# Fitting a nanobody to a PemK/MazF toxin

How does a binder cover greasy side chains when they sit among charged ones and exposed backbone? That is the problem at this site on a bacterial PemK/MazF family toxin from a type II toxin-antitoxin system. Its strands and loops mix isoleucine, leucine and phenylalanine, which favor burial, with arginine, lysine and glutamate, which need water or polar partners.

The target sequence: MRRIVRGEVWIVDLGYQGKIRPCVVISQEPEDIDRDLRTVAPFTTQPRRSRFEVPLDVPALSREKSVVDAQNLMTTTSSKFLRKVGRLSGVQLDEVCAAARAWLEL

The starting nanobody, 121 residues long: EVQLVESGGGLVQPGGSLTLSCAASGFSVSNALMAWYRQAPGKKRELVAGILGPDVTFYMDSVKGRFTISRDNAKNSVYLQMNSLRAEDTAVYYCARSSSSFTLSLDEAHWGQGTLVTVSS

Predicted starting complex, target first:
């Protein structure tokens, strides 16, 4: 199983319509008895100033307008993770997770 | 007008090598996510490799270590160096350009006409 750690930013093949996007990993790493799944929040290039969007800077993406869409949570297998491109700071990850919790009312 | 022209396909024996080229016009390859996809007969079009930003490349697992994507901004071109070719690499290879700098969708991508690669003994 590929090591994919909470807070990392990966290029992910999301499958649907062949979409490929950078995504933030927000789930914990599974143990052997768990399913090989990760939940991610994708970056978007079409922000709409939603309260569930989080502006972030990731140096590898070279875009100050990079925005995470914490409403659009997706779960997929490790084989869909193509390349690690960064990792969020603890503060950045907290912001993404707070937006996701708010969207889900958790 | 956005145009992508693939070239370099052909017939090659297993273990051989080919270099595919994608000449772009109507946009700068340095400002786009560029990717190679392939489609074997009876199969869905699948990602092979991509390049975004100055140095970020990514590959499907079955081609890692064998294929290399690269970009020449002066020639406005993208290349796919394919080494250690296998029969399962036989497909039409398509160059794709996303209108976004870091996302790609098959429905929204610009495509070339494709170049056929046949790997046969």

Numbering is sequential along each chain, without an antibody scheme, and residues belong to the binder unless identified as the target's. Each variant is built from and compared with the parent sequence, the best design so far. All structures and outcomes here are computed, not measured.

1. Together, Phe102Ile and Leu106Ile in CDR3 improve predicted binding. Phe102 lies against target Pro22, Phe43, Thr44 and Thr45, and the smaller isoleucine keeps the first and last of these. Position 106 lets go of target Gly18, while Thr103 picks up target Lys19. The contacts do not explain the gain, and neither mutation can take sole credit. Both enter the parent sequence.

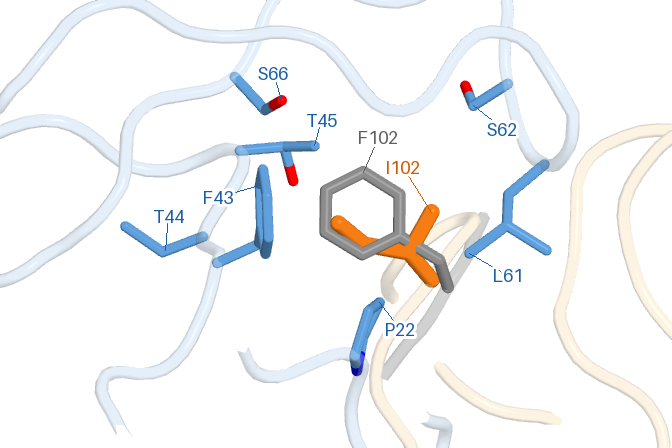
Phe102Ile, with the old side chain gray, the new one orange and target residues, including Pro22, Phe43 and Thr45, blue. Throughout, dashed lines are the polar contacts of just the one model drawn; the description keeps to bonds found in a majority of the models.

2. With Phe58Leu in CDR2 and Ile102Val in CDR3, modelled binding moves sharply downward. Phe58 spans a hydrophobic patch of target Ile11, Ile20 and Leu82, and leucine no longer reaches target Ile20. Val102 keeps the isoleucine's partners, but framework Asp61 loses its salt bridge to target Arg2. Either smaller side chain could be responsible, and neither is kept.

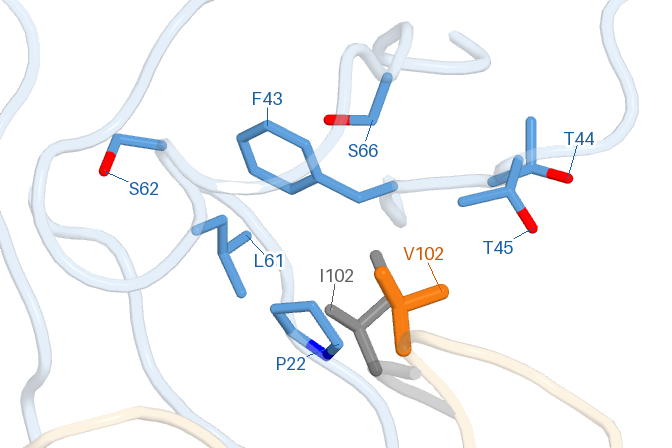
Ile102Val beside target Pro22, Phe43, Thr44 and Thr45.

3. Thr103Trp in CDR3 sends predicted affinity far down. Threonine rests on target Lys19 and Arg21, whereas tryptophan meets target Arg21 and Pro22. The binder shifts, and Ser101 loses its hydrogen bond to target Ser62. The large ring probably cannot fit without displacing the loop, so threonine stays.

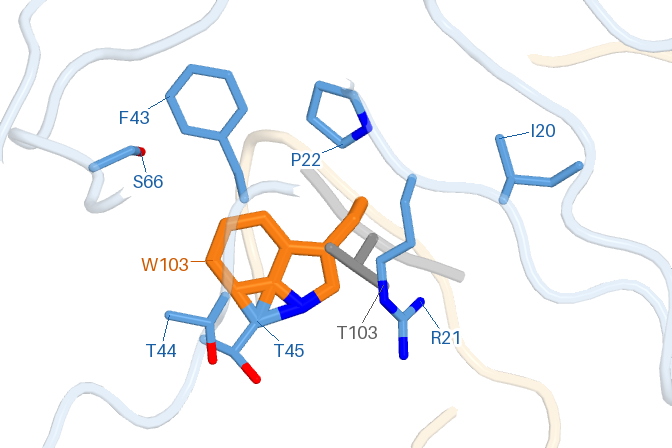
Thr103Trp with target Ile20, Arg21 and Pro22.

4. Introduced alone, Ile102Val greatly impairs predicted binding. Valine still touches target Pro22 but trades target Thr45 for Leu61, while Val56 moves from target Leu61 to Arg83. Isoleucine's one extra carbon appears important to the fit, and it remains. This mutation could be enough to account for variant 2.

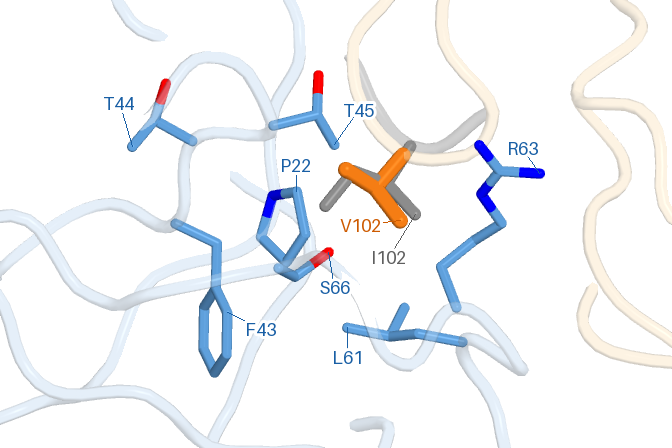
Ile102Val with target Pro22, Thr45 and Leu61.

5. After Phe58Ile in CDR2 and Leu104Asp in CDR3, modelled binding falls steeply. In the parent sequence, Phe58 covers the hydrophobic patch and Leu104 forms a backbone-to-backbone hydrogen bond with target Ile20. The variant cannot be placed reliably on the target, so its contacts are unknown. Losing a ring and adding a charge may both hurt, and the pair is dropped.

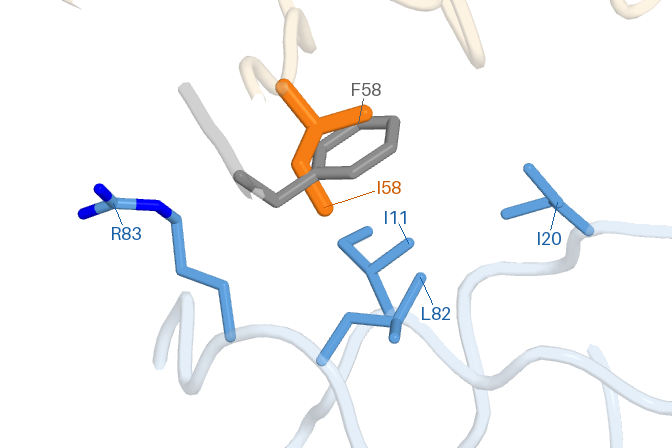
Phe58Ile with target Ile11, Ile20, Leu82 and Arg83.

6. Thr57Tyr in CDR2 with Ile106His in CDR3 comes out far lower in predicted affinity. Thr57 makes a backbone hydrogen bond to target Arg83, while Ile106 has no lasting partner. No trustworthy arrangement emerges for the new complex, leaving the cause unresolved. The parent sequence stands.

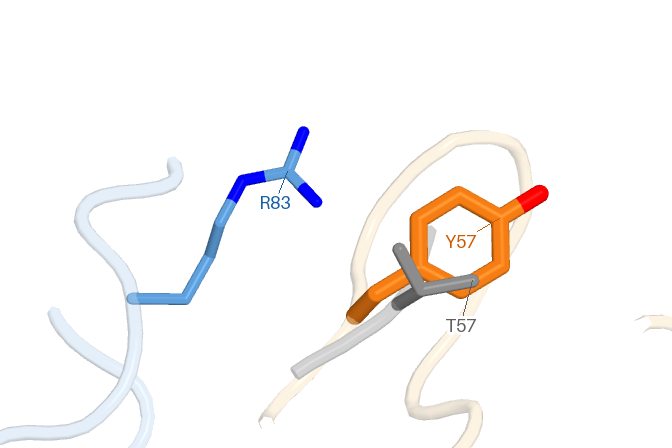
Thr57Tyr near target Arg83, with the variant laid onto the parent's pose.

7. Combining Thr57Ser and Leu104Pro severely weakens predicted binding. Serine preserves the backbone bond to target Arg83, but position 104 loses its bond to target Ile20. The binder shifts, taking Leu52 and Val56 off target Leu61. Proline has no amide hydrogen and restricts the backbone, making it the likelier culprit, although it is not tested alone. Both mutations are discarded.

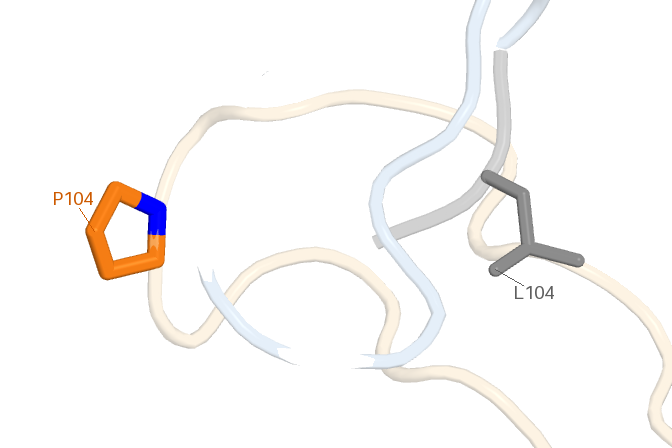
Leu104Pro, with the old binder laid onto the new pose and no target residue close enough to draw.

8. With Ala32Tyr in CDR1, modelled binding moves upward. Neither side chain holds a steady contact with the target. Elsewhere, Val56 gains target Arg83 and Ser101 loses its hydrogen bond to target Ser62. Tyrosine may help shape neighboring loops, but the contacts give no clear explanation. It is carried forward.

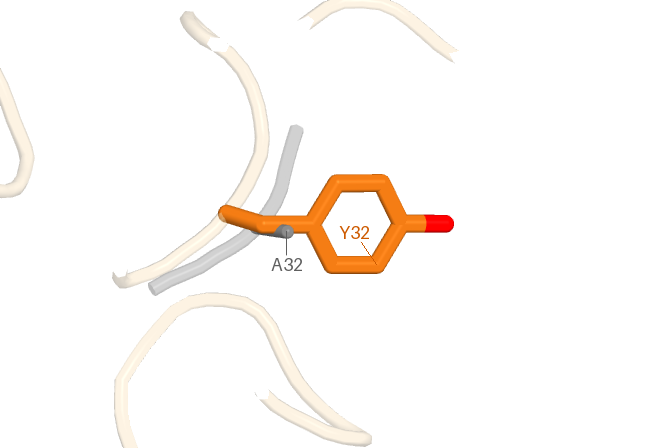
Ala32Tyr, with no target residue close enough to draw.

9. Asn31Pro, next door in CDR1, brings predicted affinity down. Neither residue engages the target consistently, so any effect is presumably indirect, perhaps through proline constraining the loop. Asparagine stays.

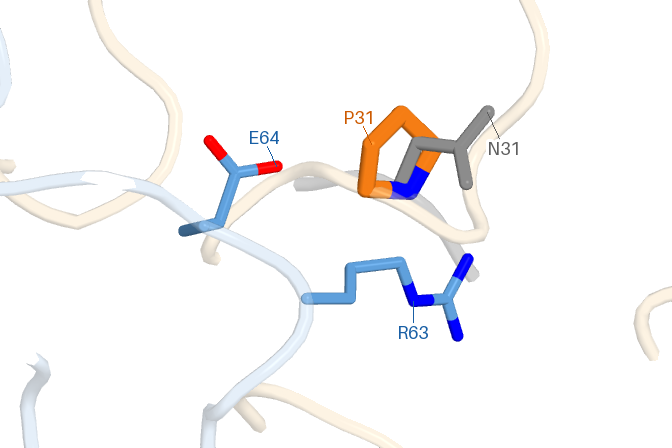
Asn31Pro with target Arg63 and Glu64.

10. Introducing Phe58Leu with Ile106Met greatly impairs predicted binding. Leucine again misses target Ile20, and methionine only grazes target Gln17. Thr103 and Ser105 both lose target Lys19. The recurring gap suggests that the patch needs phenylalanine's reach, though methionine may share the blame. Neither is retained.

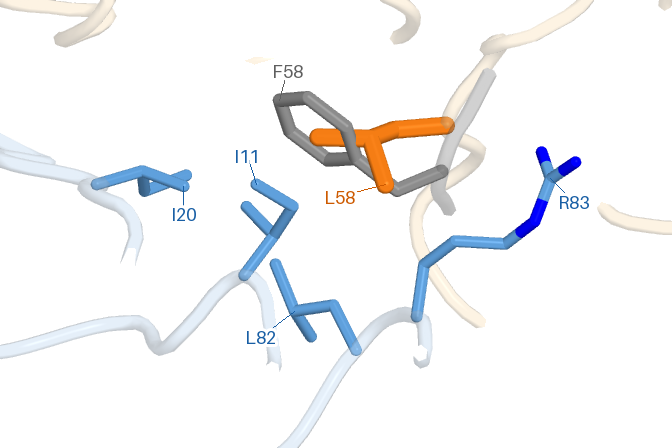
Phe58Leu with target Ile11, Ile20, Leu82 and Arg83.

11. After Thr57Gln, modelled binding is about the same. The backbone hydrogen bond to target Arg83 survives, and Leu52 adds a contact with target Ile11. A bond made through the main chain plausibly leaves some freedom in the side chain. The parent sequence keeps threonine.

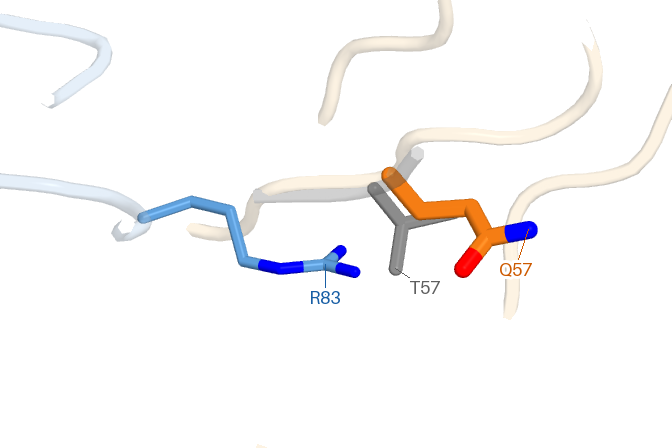
Thr57Gln beside target Arg83.

12. Asp107Tyr in CDR3 leaves predicted affinity essentially flat. Aspartate touches and hydrogen-bonds to target Tyr16, whereas tyrosine finds no steady partner. Meanwhile, Pro54 settles against target Ala60 and Ser101 regains its bond to target Ser62, which may offset the loss. Aspartate remains.

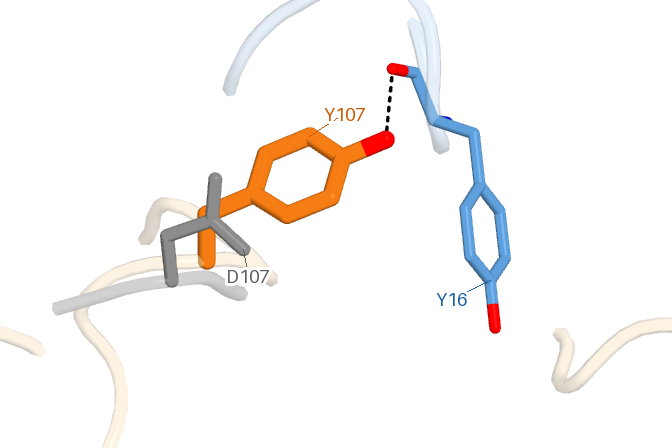
Asp107Tyr with target Tyr16.

13. On its own, Leu104Asp severely weakens predicted binding. The backbone pairing with target Ile20 disappears, and the binder sits differently, with aspartate forming a salt bridge to target Arg48. Aspartate could in principle make the same backbone bond, so its charged side chain probably suits the original location poorly. Leucine stays, and this mutation alone could explain variant 5.

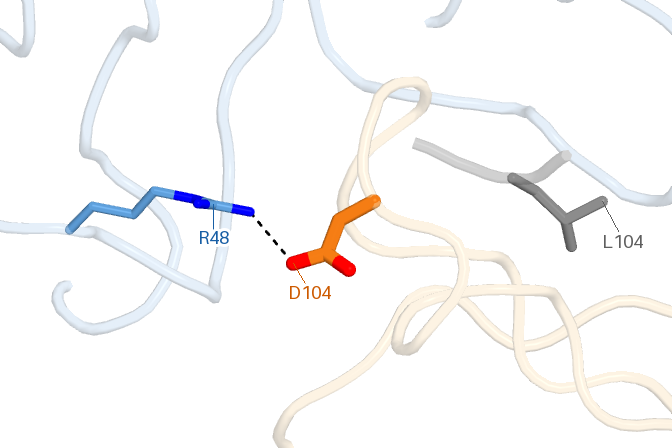
Leu104Asp and target Arg48, with the old binder laid onto the new pose.

14. With Pro54Arg in CDR2, modelled binding rises. Proline only brushes target Ala60 and Leu61, while arginine rests against target Ala60 and bonds with it backbone to backbone. Val56 also gains target Ala60, Ser101 bonds to target Ser62, and Ile102 reaches target Leu61. The benefit may owe more to freeing the backbone from proline than to adding a charge. Arg54 joins the parent sequence.

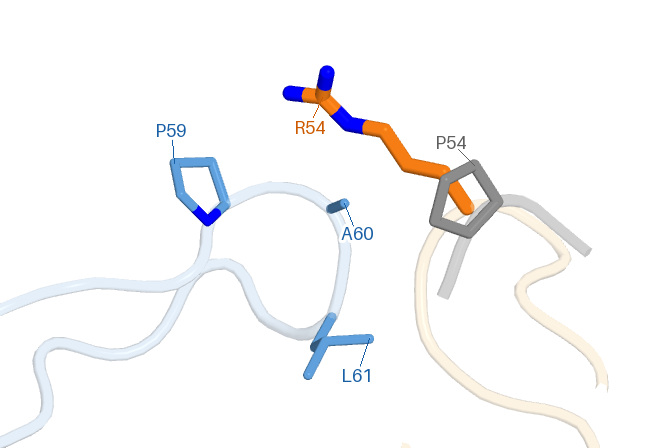
Pro54Arg beside target Pro59, Ala60 and Leu61.

15. Thr103Ile comes out lower in predicted affinity. Isoleucine keeps target Lys19 and Arg21 and adds target Thr44, and Glu108 gains a salt bridge to target Lys19. However, Ile102 loses target Phe43 and Thr44, which it touches in the current parent sequence, and Arg54 no longer nestles against target Ala60. The larger residue seems to gain contact at its neighbor's expense, and it is not kept.

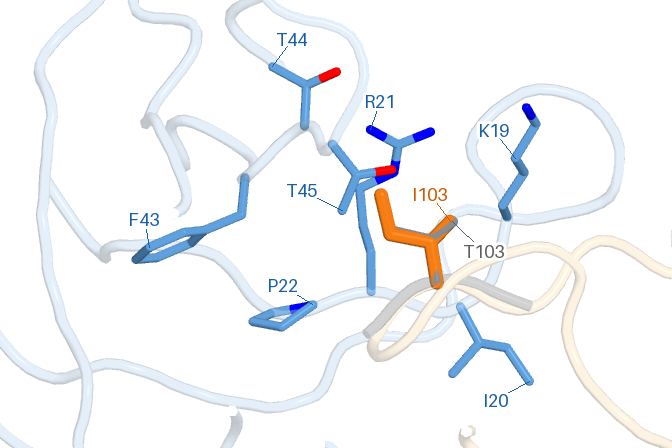
Thr103Ile with target Lys19, Arg21, Phe43 and Thr44.

16. Placed in CDR2, Gly53Tyr impairs predicted binding. Glycine sits at the fringe of target Ala60 and Leu61. Tyrosine lies along target Leu61, Ser62 and Arg63, hydrogen-bonding to the last. Yet target Ala60 loses both its backbone bond with Arg54 and its contact with Val56, suggesting that the ring unseats the loop. Glycine stays.

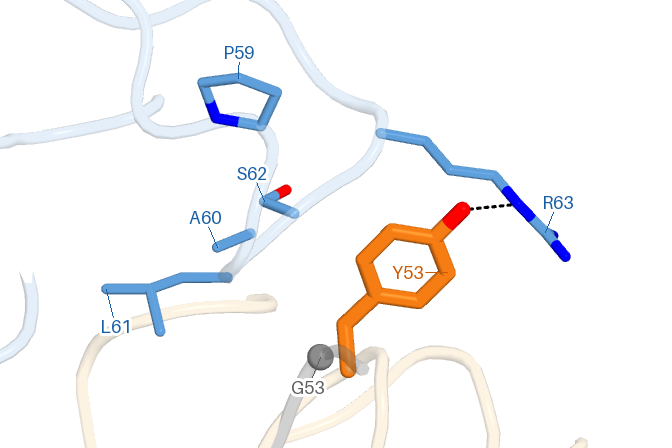
Gly53Tyr with target Ala60, Leu61, Ser62 and Arg63.

The best design overall is variant 14, which carries Ala32Tyr, Pro54Arg, Phe102Ile and Leu106Ile. It ranks far above the start in predicted binding, and its interface is modelled with confidence.

Its sequence: EVQLVESGGGLVQPGGSLTLSCAASGFSVSNYLMAWYRQAPGKKRELVAGILGRDVTFYMDSVKGRFTISRDNAKNSVYLQMNSLRAEDTAVYYCARSSSSITLSIDEAHWGQGTLVTVSS

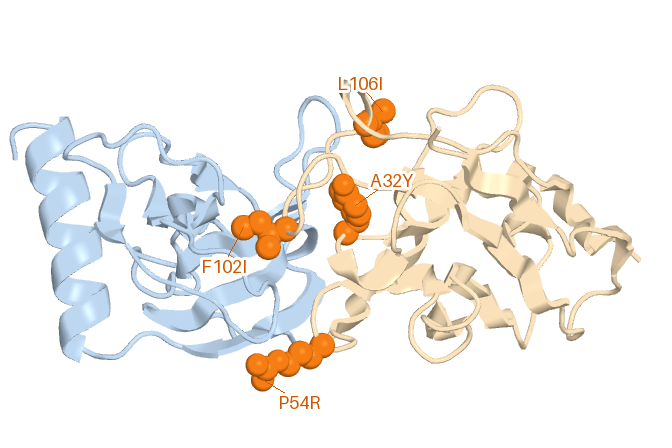
The whole final complex, with the target pale blue, the binder pale orange and side chains that differ from the start as orange spheres.

For this target, the predictions favor closely fitted hydrophobic side chains flanked by backbone hydrogen bonds. Isoleucine suits position 102, where it meets target Pro22, Phe43, Thr44, Thr45 and Leu61, and valine does much worse. Phenylalanine is the best-supported choice at 58, over target Ile11, Ile20 and Leu82, although it is never changed alone. Leu47, Leu52 and Val56 extend the packing, and Asp61 pairs with target Arg2.

The backbone bonds join binder positions 54, 57 and 104 to target Ala60, Arg83 and Ile20, respectively. Here the predictions favor arginine over proline at 54, accept threonine or glutamine at 57, and prefer leucine at 104. Nearby positions do best with compact residues, glycine at 53 and threonine at 103. Away from direct contact, tyrosine is favored over alanine at 32.

The modelled results argue against aspartate and probably proline at 104, proline at 31, and extra bulk at 53 or 103. On this surface, a new contact can cost more than it gives when it disturbs the packing and backbone bonds already in place.